Researcher: The target is the NifU C-terminal domain-containing protein of the NIF iron-sulfur cluster assembly system, from an archaeon.
Target sequence: MLEKVKEVIEKEVRPALAMEGGNIELVSVDDGMVKVKLSGACAGCCMSQYTLVNFVEATLKEKIPEVKGVVAV
Starting binder: GGGGGASSAEERAARRKFREALRRFREAVRRLRRKKPDSKEADHFDREADRRERRLEAAEDIPRAAKIYVRFFDANIDFIEELIKQ

Folding the sequences together gives this model.
Amino acid sequence: MLEKVKEVIEKEVRPALAMEGGNIELVSVDDGMVKVKLSGACAGCCMSQYTLVNFVEATLKEKIPEVKGVVAV
Amino acid sequence: GGGGGASSAEERAARRKFREALRRFREAVRRLRRKKPDSKEADHFDREADRRERRLEAAEDIPRAAKIYVRFFDANIDFIEELIKQ
């Protein structure tokens, strides 16, 4: 699971967040729960992290059915 | 995407879907603001809507950008509706 989460983040999520001026770091994957750190230029993400977390979770679940959820740390 | 990007028809369809999602998102924000006039989330959501509209106009791949932004709007409309019900 970890390798596939890394791949989806690099190929799908990071490019999308870059359009928003943001960035993402994978922190951990445990028991279907994915922890990420959202960062970068906050011009596109100066609001609560939940907007981006909802997007990341939707993207990961589409590609990796075993993902149960995403949380920002 | 292949061949140097989308056709004009694909761009028009993508822009339509973007505008529909944006309208639903802005309506949800307006309802949130009416229910909670002091909501800082509503202010942020309004700015994010304007920002994404501008970014779509500047995007190199309109269909891809629109698809991403529609997903952002849809995922966060559900969240806004929950805030309204609190």
């Amino acid at each position: 699971m970890l390798e596939k989460v890394k791949e989806v983040i690099e190929k799908e999520v990071r490019p999308a967040l870059a359009m928003e001026g943001g960035n993402i770091e994978l922190v951990s994957v445990d028991d279907g729960m994915v922890k990420v750190k959202l960062s970068g230029a906050c011009a596109g993400c100066c609001m609560s992290q939940y907007t981006l977390v909802n997007f990341v979770e939707a993207t990961l679940k589409e590609k990796i059915p075993e993902v149960k959820g995403v949380v920002a740390v | 995407g292949g061949g140097g990007g989308a056709s004009s028809a694909e761009e028009r369809a993508a822009r339509r879907k973007f505008r529909e999602a944006l309208r639903r998102f802005r309506e949800a924000v307006r309802r949130l603001r009416r229910k909670k006039p002091d909501s800082k989330e509503a202010d942020h959501f309004d700015r994010e809507a304007d920002r994404r509209e501008r970014r779509l106009e500047a995007a190199e791949d309109i269909p891809r950008a629109a698809k991403i932004y529609v997903r952002f709007f849809d995922a966060n409309i559900d969240f806004i509706e929950e805030l309204i019900k609190q």
Every structure and every verdict here is computed: a model's view of the interface, not a lab result. The starting binder is the first working design. Take p.Lys36His, in a loop of the binder. Does this candidate still hold onto the target as well as before?

Modeller: Lys36 has no steady contact with the target in the working design. The prediction is yes, just as well, and the working design stays as it is. His36 finds no steady contact either, so the swap probably happens too far from the interface to matter.

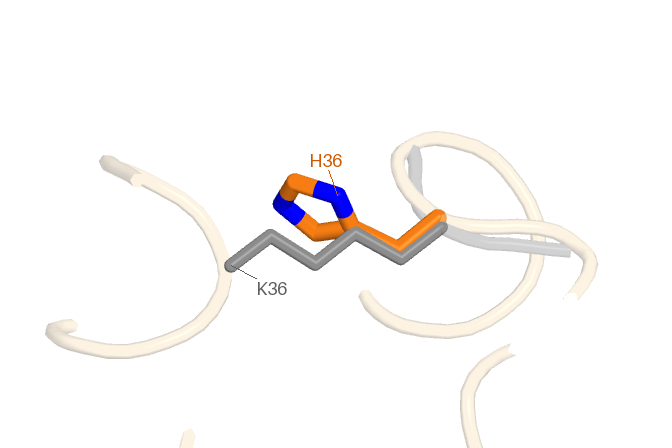
The p.Lys36His mutation, with the old side chain in gray and the new one in orange; target residues would be blue, but none is close enough to be drawn. These views use one predicted model apiece and draw its polar contacts as dashes; some don't hold up in repeat predictions, and the text doesn't count them.

Researcher: Next, p.His44Leu + p.Arg52Lys + p.Asn76Asp. The first two sit in the binder's helix 2, the third in helix 3. Should this candidate be considered a downgrade from the working design?

Modeller: There is a fair amount to lose. His44 packs against the target's Met47, and Arg52 forms a salt bridge with the target's Glu20. Asn76 hydrogen-bonds to the backbone of the target's Thr51, packs against that residue, and hydrogen-bonds to Asn54. Still, the prediction is no, essentially a lateral move, so nothing is carried forward. The binder shifts on the target. Leu44 has no steady contact, Asp76 keeps only a hydrogen bond to Thr51, and the binder's Glu48 now packs on the target's Cys46. Lys52 keeps the salt bridge to Glu20, presumably because it is also positively charged.

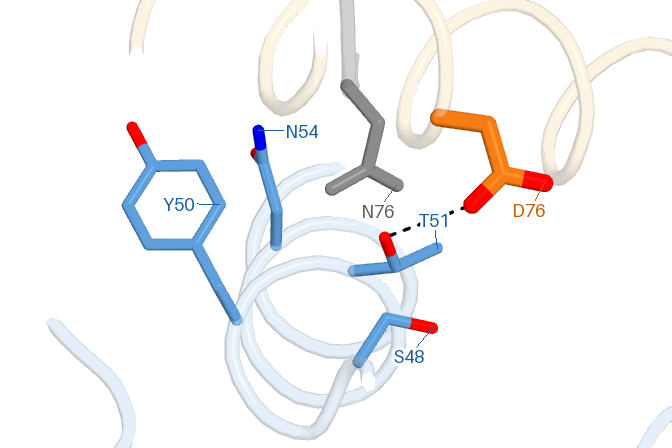
The p.Asn76Asp mutation, with the target's Ser48, Tyr50, Thr51 and Asn54.

Researcher: Now p.Arg71Asn alone, in helix 3. How does it change affinity for the target?

Modeller: Arg71 does two jobs in the working design: it packs on the target's Phe55 and makes a salt bridge with Glu62. The mutation probably lowers affinity, by a clear margin, so Arg71 stays. The model no longer settles on a trustworthy placement, which leaves no new contacts to describe. A likely reason is that asparagine is both short and uncharged, so it can replace neither the packing nor the salt bridge.

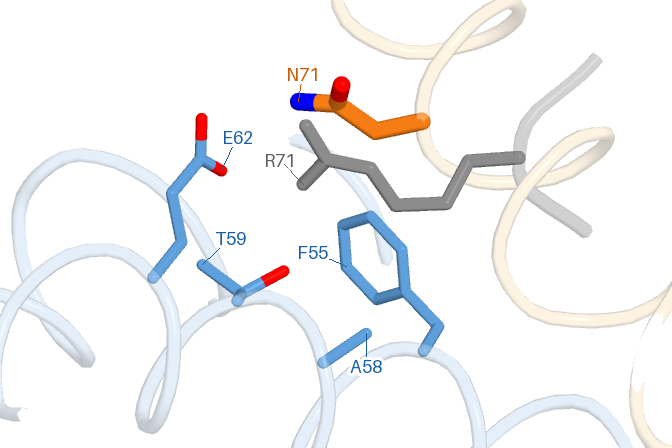
The p.Arg71Asn mutation, with the target's Phe55, Ala58, Thr59 and Glu62.

Researcher: Two positions earlier in the same helix, consider p.Tyr69Asn. Does the variant hold on as well as before?

Modeller: Tyr69 packs on the target's Met19 and hydrogen-bonds to Glu20. Even so, the predicted answer is yes, about as well, and the working design is unchanged. Asn69 keeps no steady contact, but the binder's Phe45 picks up packing on the target's Thr51. That gain may offset the loss.

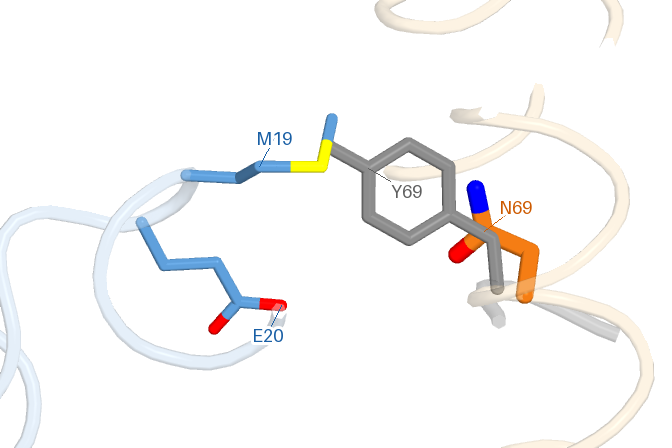
The p.Tyr69Asn mutation, with the target's Met19 and Glu20.

Researcher: Then p.Glu41Pro + p.Arg71Met + p.Phe79Met, one mutation in helix 2 and two in helix 3. Is this one a downgrade?

Modeller: Glu41 only grazes the target's Tyr50, whereas Phe79 packs on that same tyrosine. Arg71 has the Phe55 packing and Glu62 salt bridge described earlier. The prediction is yes, a plain downgrade, and none of the three is kept. The interface can't be placed with confidence, so the contacts don't show which mutation is responsible. Proline fits poorly inside a helix, which makes it a suspect, but nothing here isolates it.

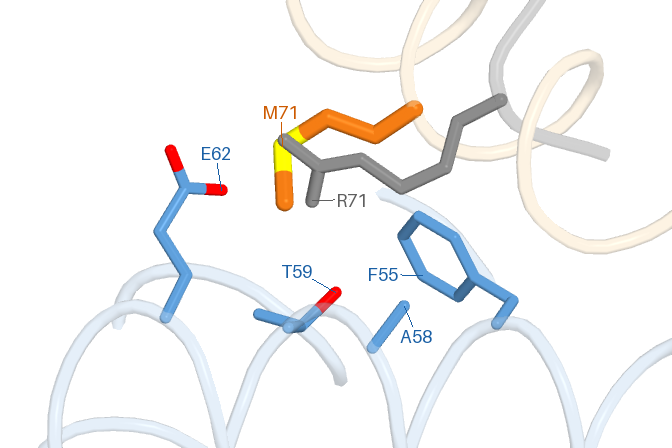
The p.Arg71Met mutation, with the target's Phe55, Ala58, Thr59 and Glu62.

Researcher: Back in helix 2, what does p.Arg51Phe probably do to affinity?

Modeller: Arg51 has no steady contact with the target, and the mutation is expected to leave affinity about where it was. It isn't adopted. Phe51 just brushes the target's Glu20. Elsewhere, the binder's Glu48 no longer sits close to Glu20, a pairing of like charges, while Ile68 loses its packing on the target's Met19. One unfavorable and one favorable contact disappear together, which may be why little changes.

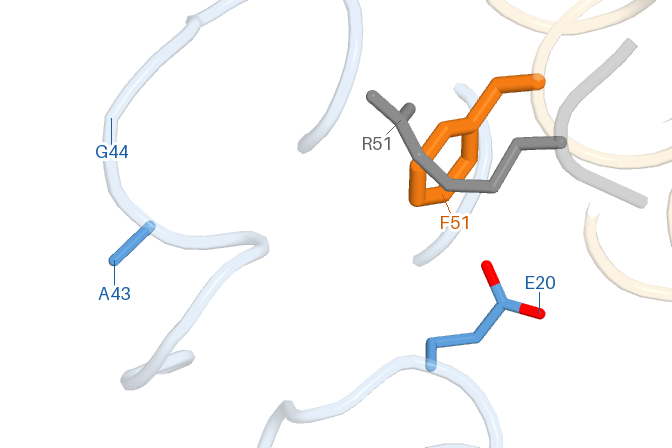
The p.Arg51Phe mutation, with the target's Glu20, Ala43 and Gly44.

Researcher: Position 44 again, this time p.His44Phe by itself. Does it still hold on as well?

Modeller: His44 packs only on the target's Met47. The prediction is yes, and far better, so Phe44 joins the working design. It packs on the target's Cys45, Met47, Ser48 and Thr51, and the binder's Phe79 extends its own packing to Met47 and Thr51. Phenylalanine is larger and greasier than histidine, which probably suits the surface around Met47.

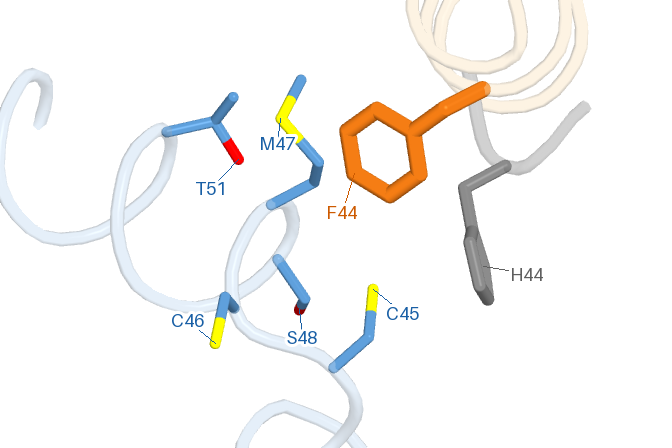
The p.His44Phe mutation, with the target's Cys45, Cys46, Met47, Ser48 and Thr51.

Researcher: With Phe44 in place, try p.Lys67Arg + p.Ile68Ala + p.Arg71Ile, all in helix 3. Is that a downgrade?

Modeller: Lys67 has no steady contact. Ile68 packs on the target's Ala16 and Phe55. Arg71 is busy: salt bridges with Glu12 and Glu62, packing on Phe55, Ala58 and Thr59, and a hydrogen bond to Thr59. Yet the prediction is no, an upgrade, and all three mutations are carried forward. Arg67 now forms a salt bridge with the target's Glu12, Ala68 keeps the packing on Phe55, and Ile71 keeps Phe55 and Ala58. The binder's Ala65 gains packing on Met19, while Asn76 loses its packing on Asn54. Arg67 may partly take over the charge role that Arg71 gives up, though the three can't be credited separately.

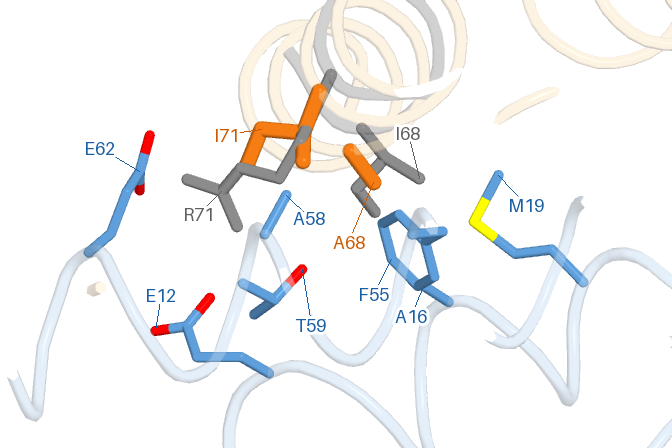
The p.Ile68Ala and p.Arg71Ile mutations, with the target's Glu12, Ala16, Met19, Phe55, Ala58, Thr59 and Glu62.

Researcher: From that design, how would p.Phe79Met alone change affinity?

Modeller: Phe79 packs on the target's Met47, Tyr50 and Thr51. The change probably leaves affinity about the same, and phenylalanine stays. Met79 still packs on Tyr50 and Thr51 but not on Met47, and the binder's Tyr69 loses its hydrogen bond to Glu20. Methionine is also large and nonpolar, so it can likely cover most of the same surface.

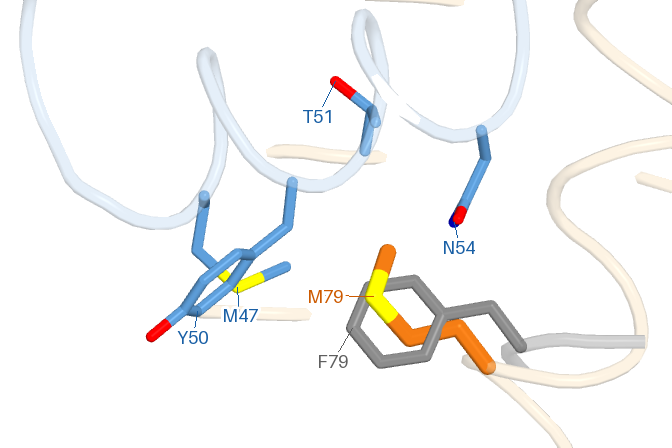
The p.Phe79Met mutation, with the target's Met47, Tyr50, Thr51 and Asn54.

Researcher: Further along helix 3, does the p.Glu82Arg variant hold on as well as before?

Modeller: Glu82 has no steady contact with the target. The prediction is yes, about equally well, with no change to the working design. Arg82 makes no steady contact either, so even a reversal of charge seems to go unnoticed here.

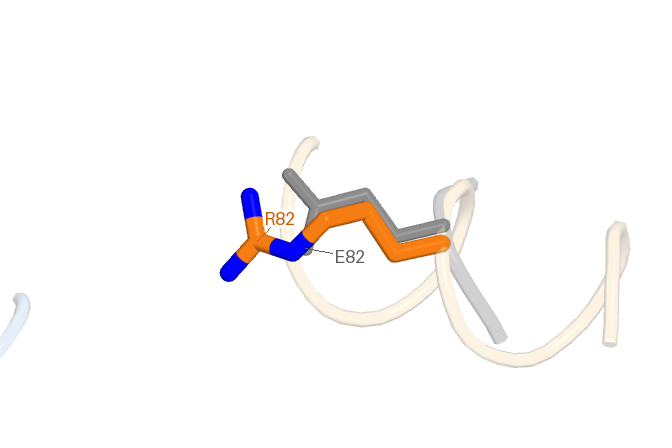
The p.Glu82Arg mutation, with no target residue close enough to be drawn.

Researcher: And p.Phe72Tyr, also in helix 3: a downgrade?

Modeller: Phe72 packs on the target's Thr51, Leu52 and Phe55. By prediction, no, it is a sideways step, and Phe72 stays. Tyr72 keeps all three packing contacts and adds a hydrogen bond to Thr51. The ring is preserved, which probably explains why the change is tolerated; the extra hydrogen bond brings no visible gain.

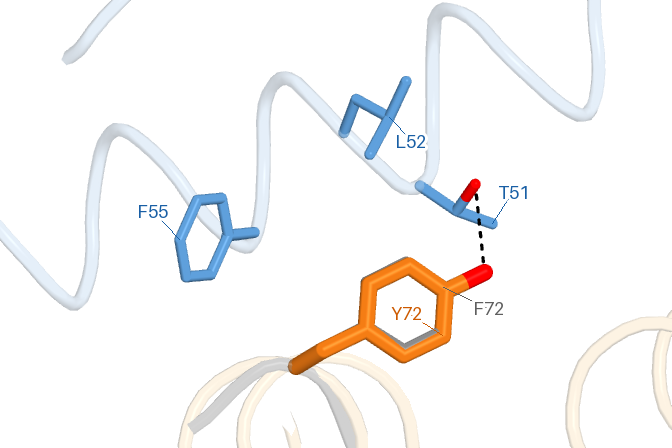
The p.Phe72Tyr mutation, with the target's Thr51, Leu52 and Phe55.

Researcher: Now a combined candidate, p.Phe44Val + p.Ile71Tyr + p.Ala75Gln. What happens to affinity?

Modeller: In the working design, Phe44 packs on the target's Met47 and Ser48, Ile71 on Phe55 and Ala58, and Ala75 on Asn54. The candidate probably lowers affinity, and by a lot, so it is dropped. No reliable placement comes out, hence no new contacts. Valine is much smaller than phenylalanine, while tyrosine and glutamine are bulkier than what they replace. Any of these misfits could contribute, and they can't be separated.

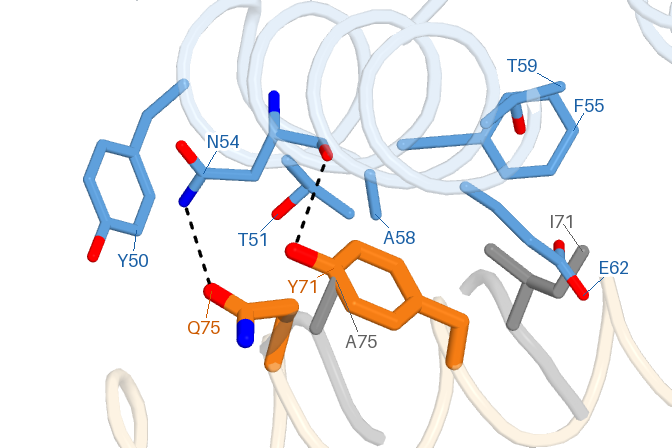
The p.Ile71Tyr and p.Ala75Gln mutations, with the target's Tyr50, Thr51, Asn54, Phe55, Ala58, Thr59 and Glu62.

Researcher: What about p.Arg64Phe, in helix 3? Does it hold on as well?

Modeller: Arg64 hydrogen-bonds to the backbone of the target's Lys11 and packs on Pro15. The prediction is yes, and better, so Phe64 enters the working design. It packs on the target's Glu12, Pro15 and Ala16, and the binder's Arg52 gains packing on Glu20. A nonpolar ring is probably a better match for Pro15 and Ala16 than a charged chain.

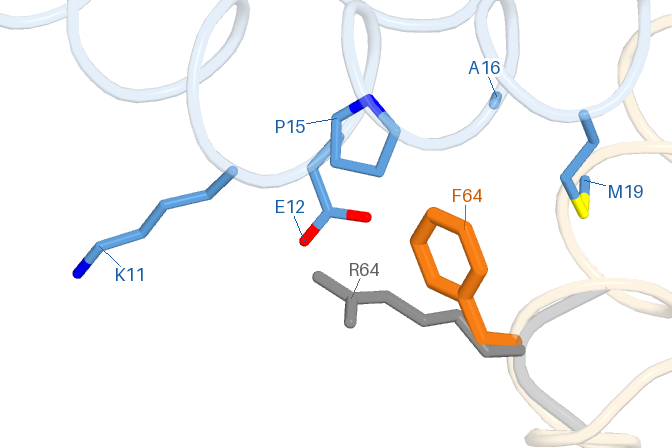
The p.Arg64Phe mutation, with the target's Lys11, Glu12, Pro15, Ala16 and Met19.

Researcher: Starting from there, is p.Arg51Ala + p.Ile71Met + p.Phe72Val a downgrade?

Modeller: Arg51 just touches the target's Glu20. Ile71 packs on Phe55 and Ala58, and Phe72 on Thr51, Leu52 and Phe55. The prediction is yes, a severe downgrade, and all three are rejected. The model again gives no dependable interface. Replacing Phe72 with the smaller valine may well cost packing, but the blame can't be assigned to one mutation.

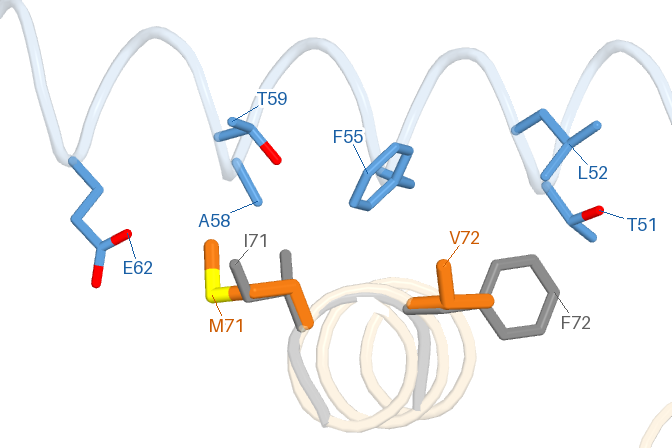
The p.Ile71Met and p.Phe72Val mutations, with the target's Thr51, Leu52, Phe55, Ala58, Thr59 and Glu62.

Researcher: Another helix 3 set: p.Phe64Tyr + p.Ala68Val + p.Phe72Ile. Its effect on affinity?

Modeller: Phe64 packs on the target's Glu12, Pro15 and Ala16, Ala68 on Phe55, and Phe72 on Thr51, Leu52 and Phe55. The set probably lowers affinity strongly, and the working design stands. Tyr64 hydrogen-bonds to the backbone of Glu12 and Ala16 but packs only on Pro15. Val68 actually gains, touching Ala16, Met19 and Phe55. Ile72 keeps only Thr51. Elsewhere, the binder's Phe44 loses Ser48, and Arg52 and Arg55 lose their packing on Glu20. The lost ring at position 72 is a plausible contributor, not a proven one.

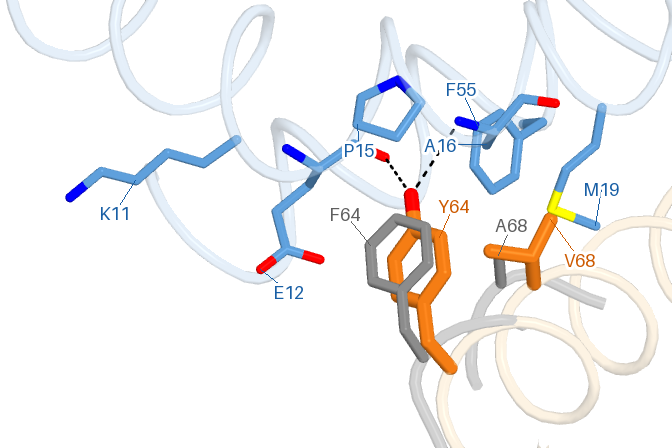
The p.Phe64Tyr and p.Ala68Val mutations, with the target's Lys11, Glu12, Pro15, Ala16, Met19 and Phe55.

Researcher: In helix 2, does p.Arg52Gln hold on as well as the working design?

Modeller: Arg52 packs on the target's Glu20. The prediction is no, far less well, so arginine stays. Gln52 only skims Glu20. The binder's Phe45 gains packing on Thr51, but Arg67 loses a salt bridge with the target's Glu62. Glutamine has no positive charge to offer acidic Glu20, which is a likely part of the cause, although the listed contacts alone hardly account for so large a drop.

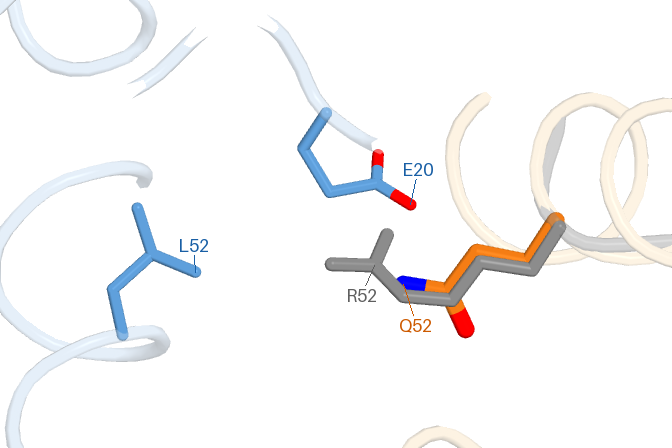
The p.Arg52Gln mutation, with the target's Glu20 and Leu52.

Researcher: Which design comes out on top, then?

Modeller: The one carrying p.His44Phe + p.Arg64Phe + p.Lys67Arg + p.Ile68Ala + p.Arg71Ile. It is predicted to bind far better than the starting binder, with a confidently modelled interface.
Final binder: GGGGGASSAEERAARRKFREALRRFREAVRRLRRKKPDSKEADFFDREADRRERRLEAAEDIPFAARAYVIFFDANIDFIEELIKQ

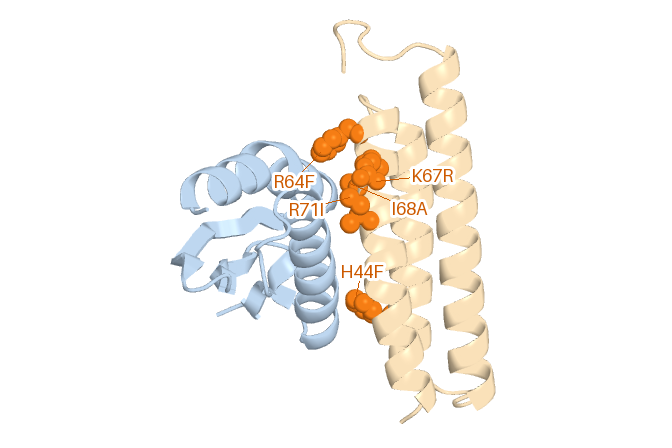
The whole final complex, with the target in pale blue, the binder in pale orange, and the side chains that differ from the start as orange spheres.

Researcher: So what does this target want from a binder?

Modeller: The predictions favor greasy side chains from two helices, framed by positive charge. At position 44, phenylalanine covers the target's Met47, Ser48 and Thr51; leucine and valine brought no gain, though each was tried only in company. At 64, phenylalanine suits Pro15 and Ala16. Position 72 favors an aromatic ring against Thr51, Leu52 and Phe55: tyrosine matches phenylalanine, while valine and isoleucine appear only in losing sets. Position 79 accepts phenylalanine or methionine.

At 71, isoleucine packs well on Phe55 and Ala58 within a winning set, whereas asparagine failed alone. Alanine at 68 belongs to that same set, so its own share is unknown.

For charge, keep arginine at 52 near Glu20; lysine was tolerated in company, but neutral glutamine was costly. Arg55 also pairs with Glu20 and reaches the backbone of Met19, though no substitution tests it. Arg67 can answer Glu12 or Glu62.

Avoid trading these charges or large nonpolar groups for small or neutral polar ones, and be wary of proline at 41, with the caveat that it was never tried alone. Positions 36 and 82 look free to vary for other purposes.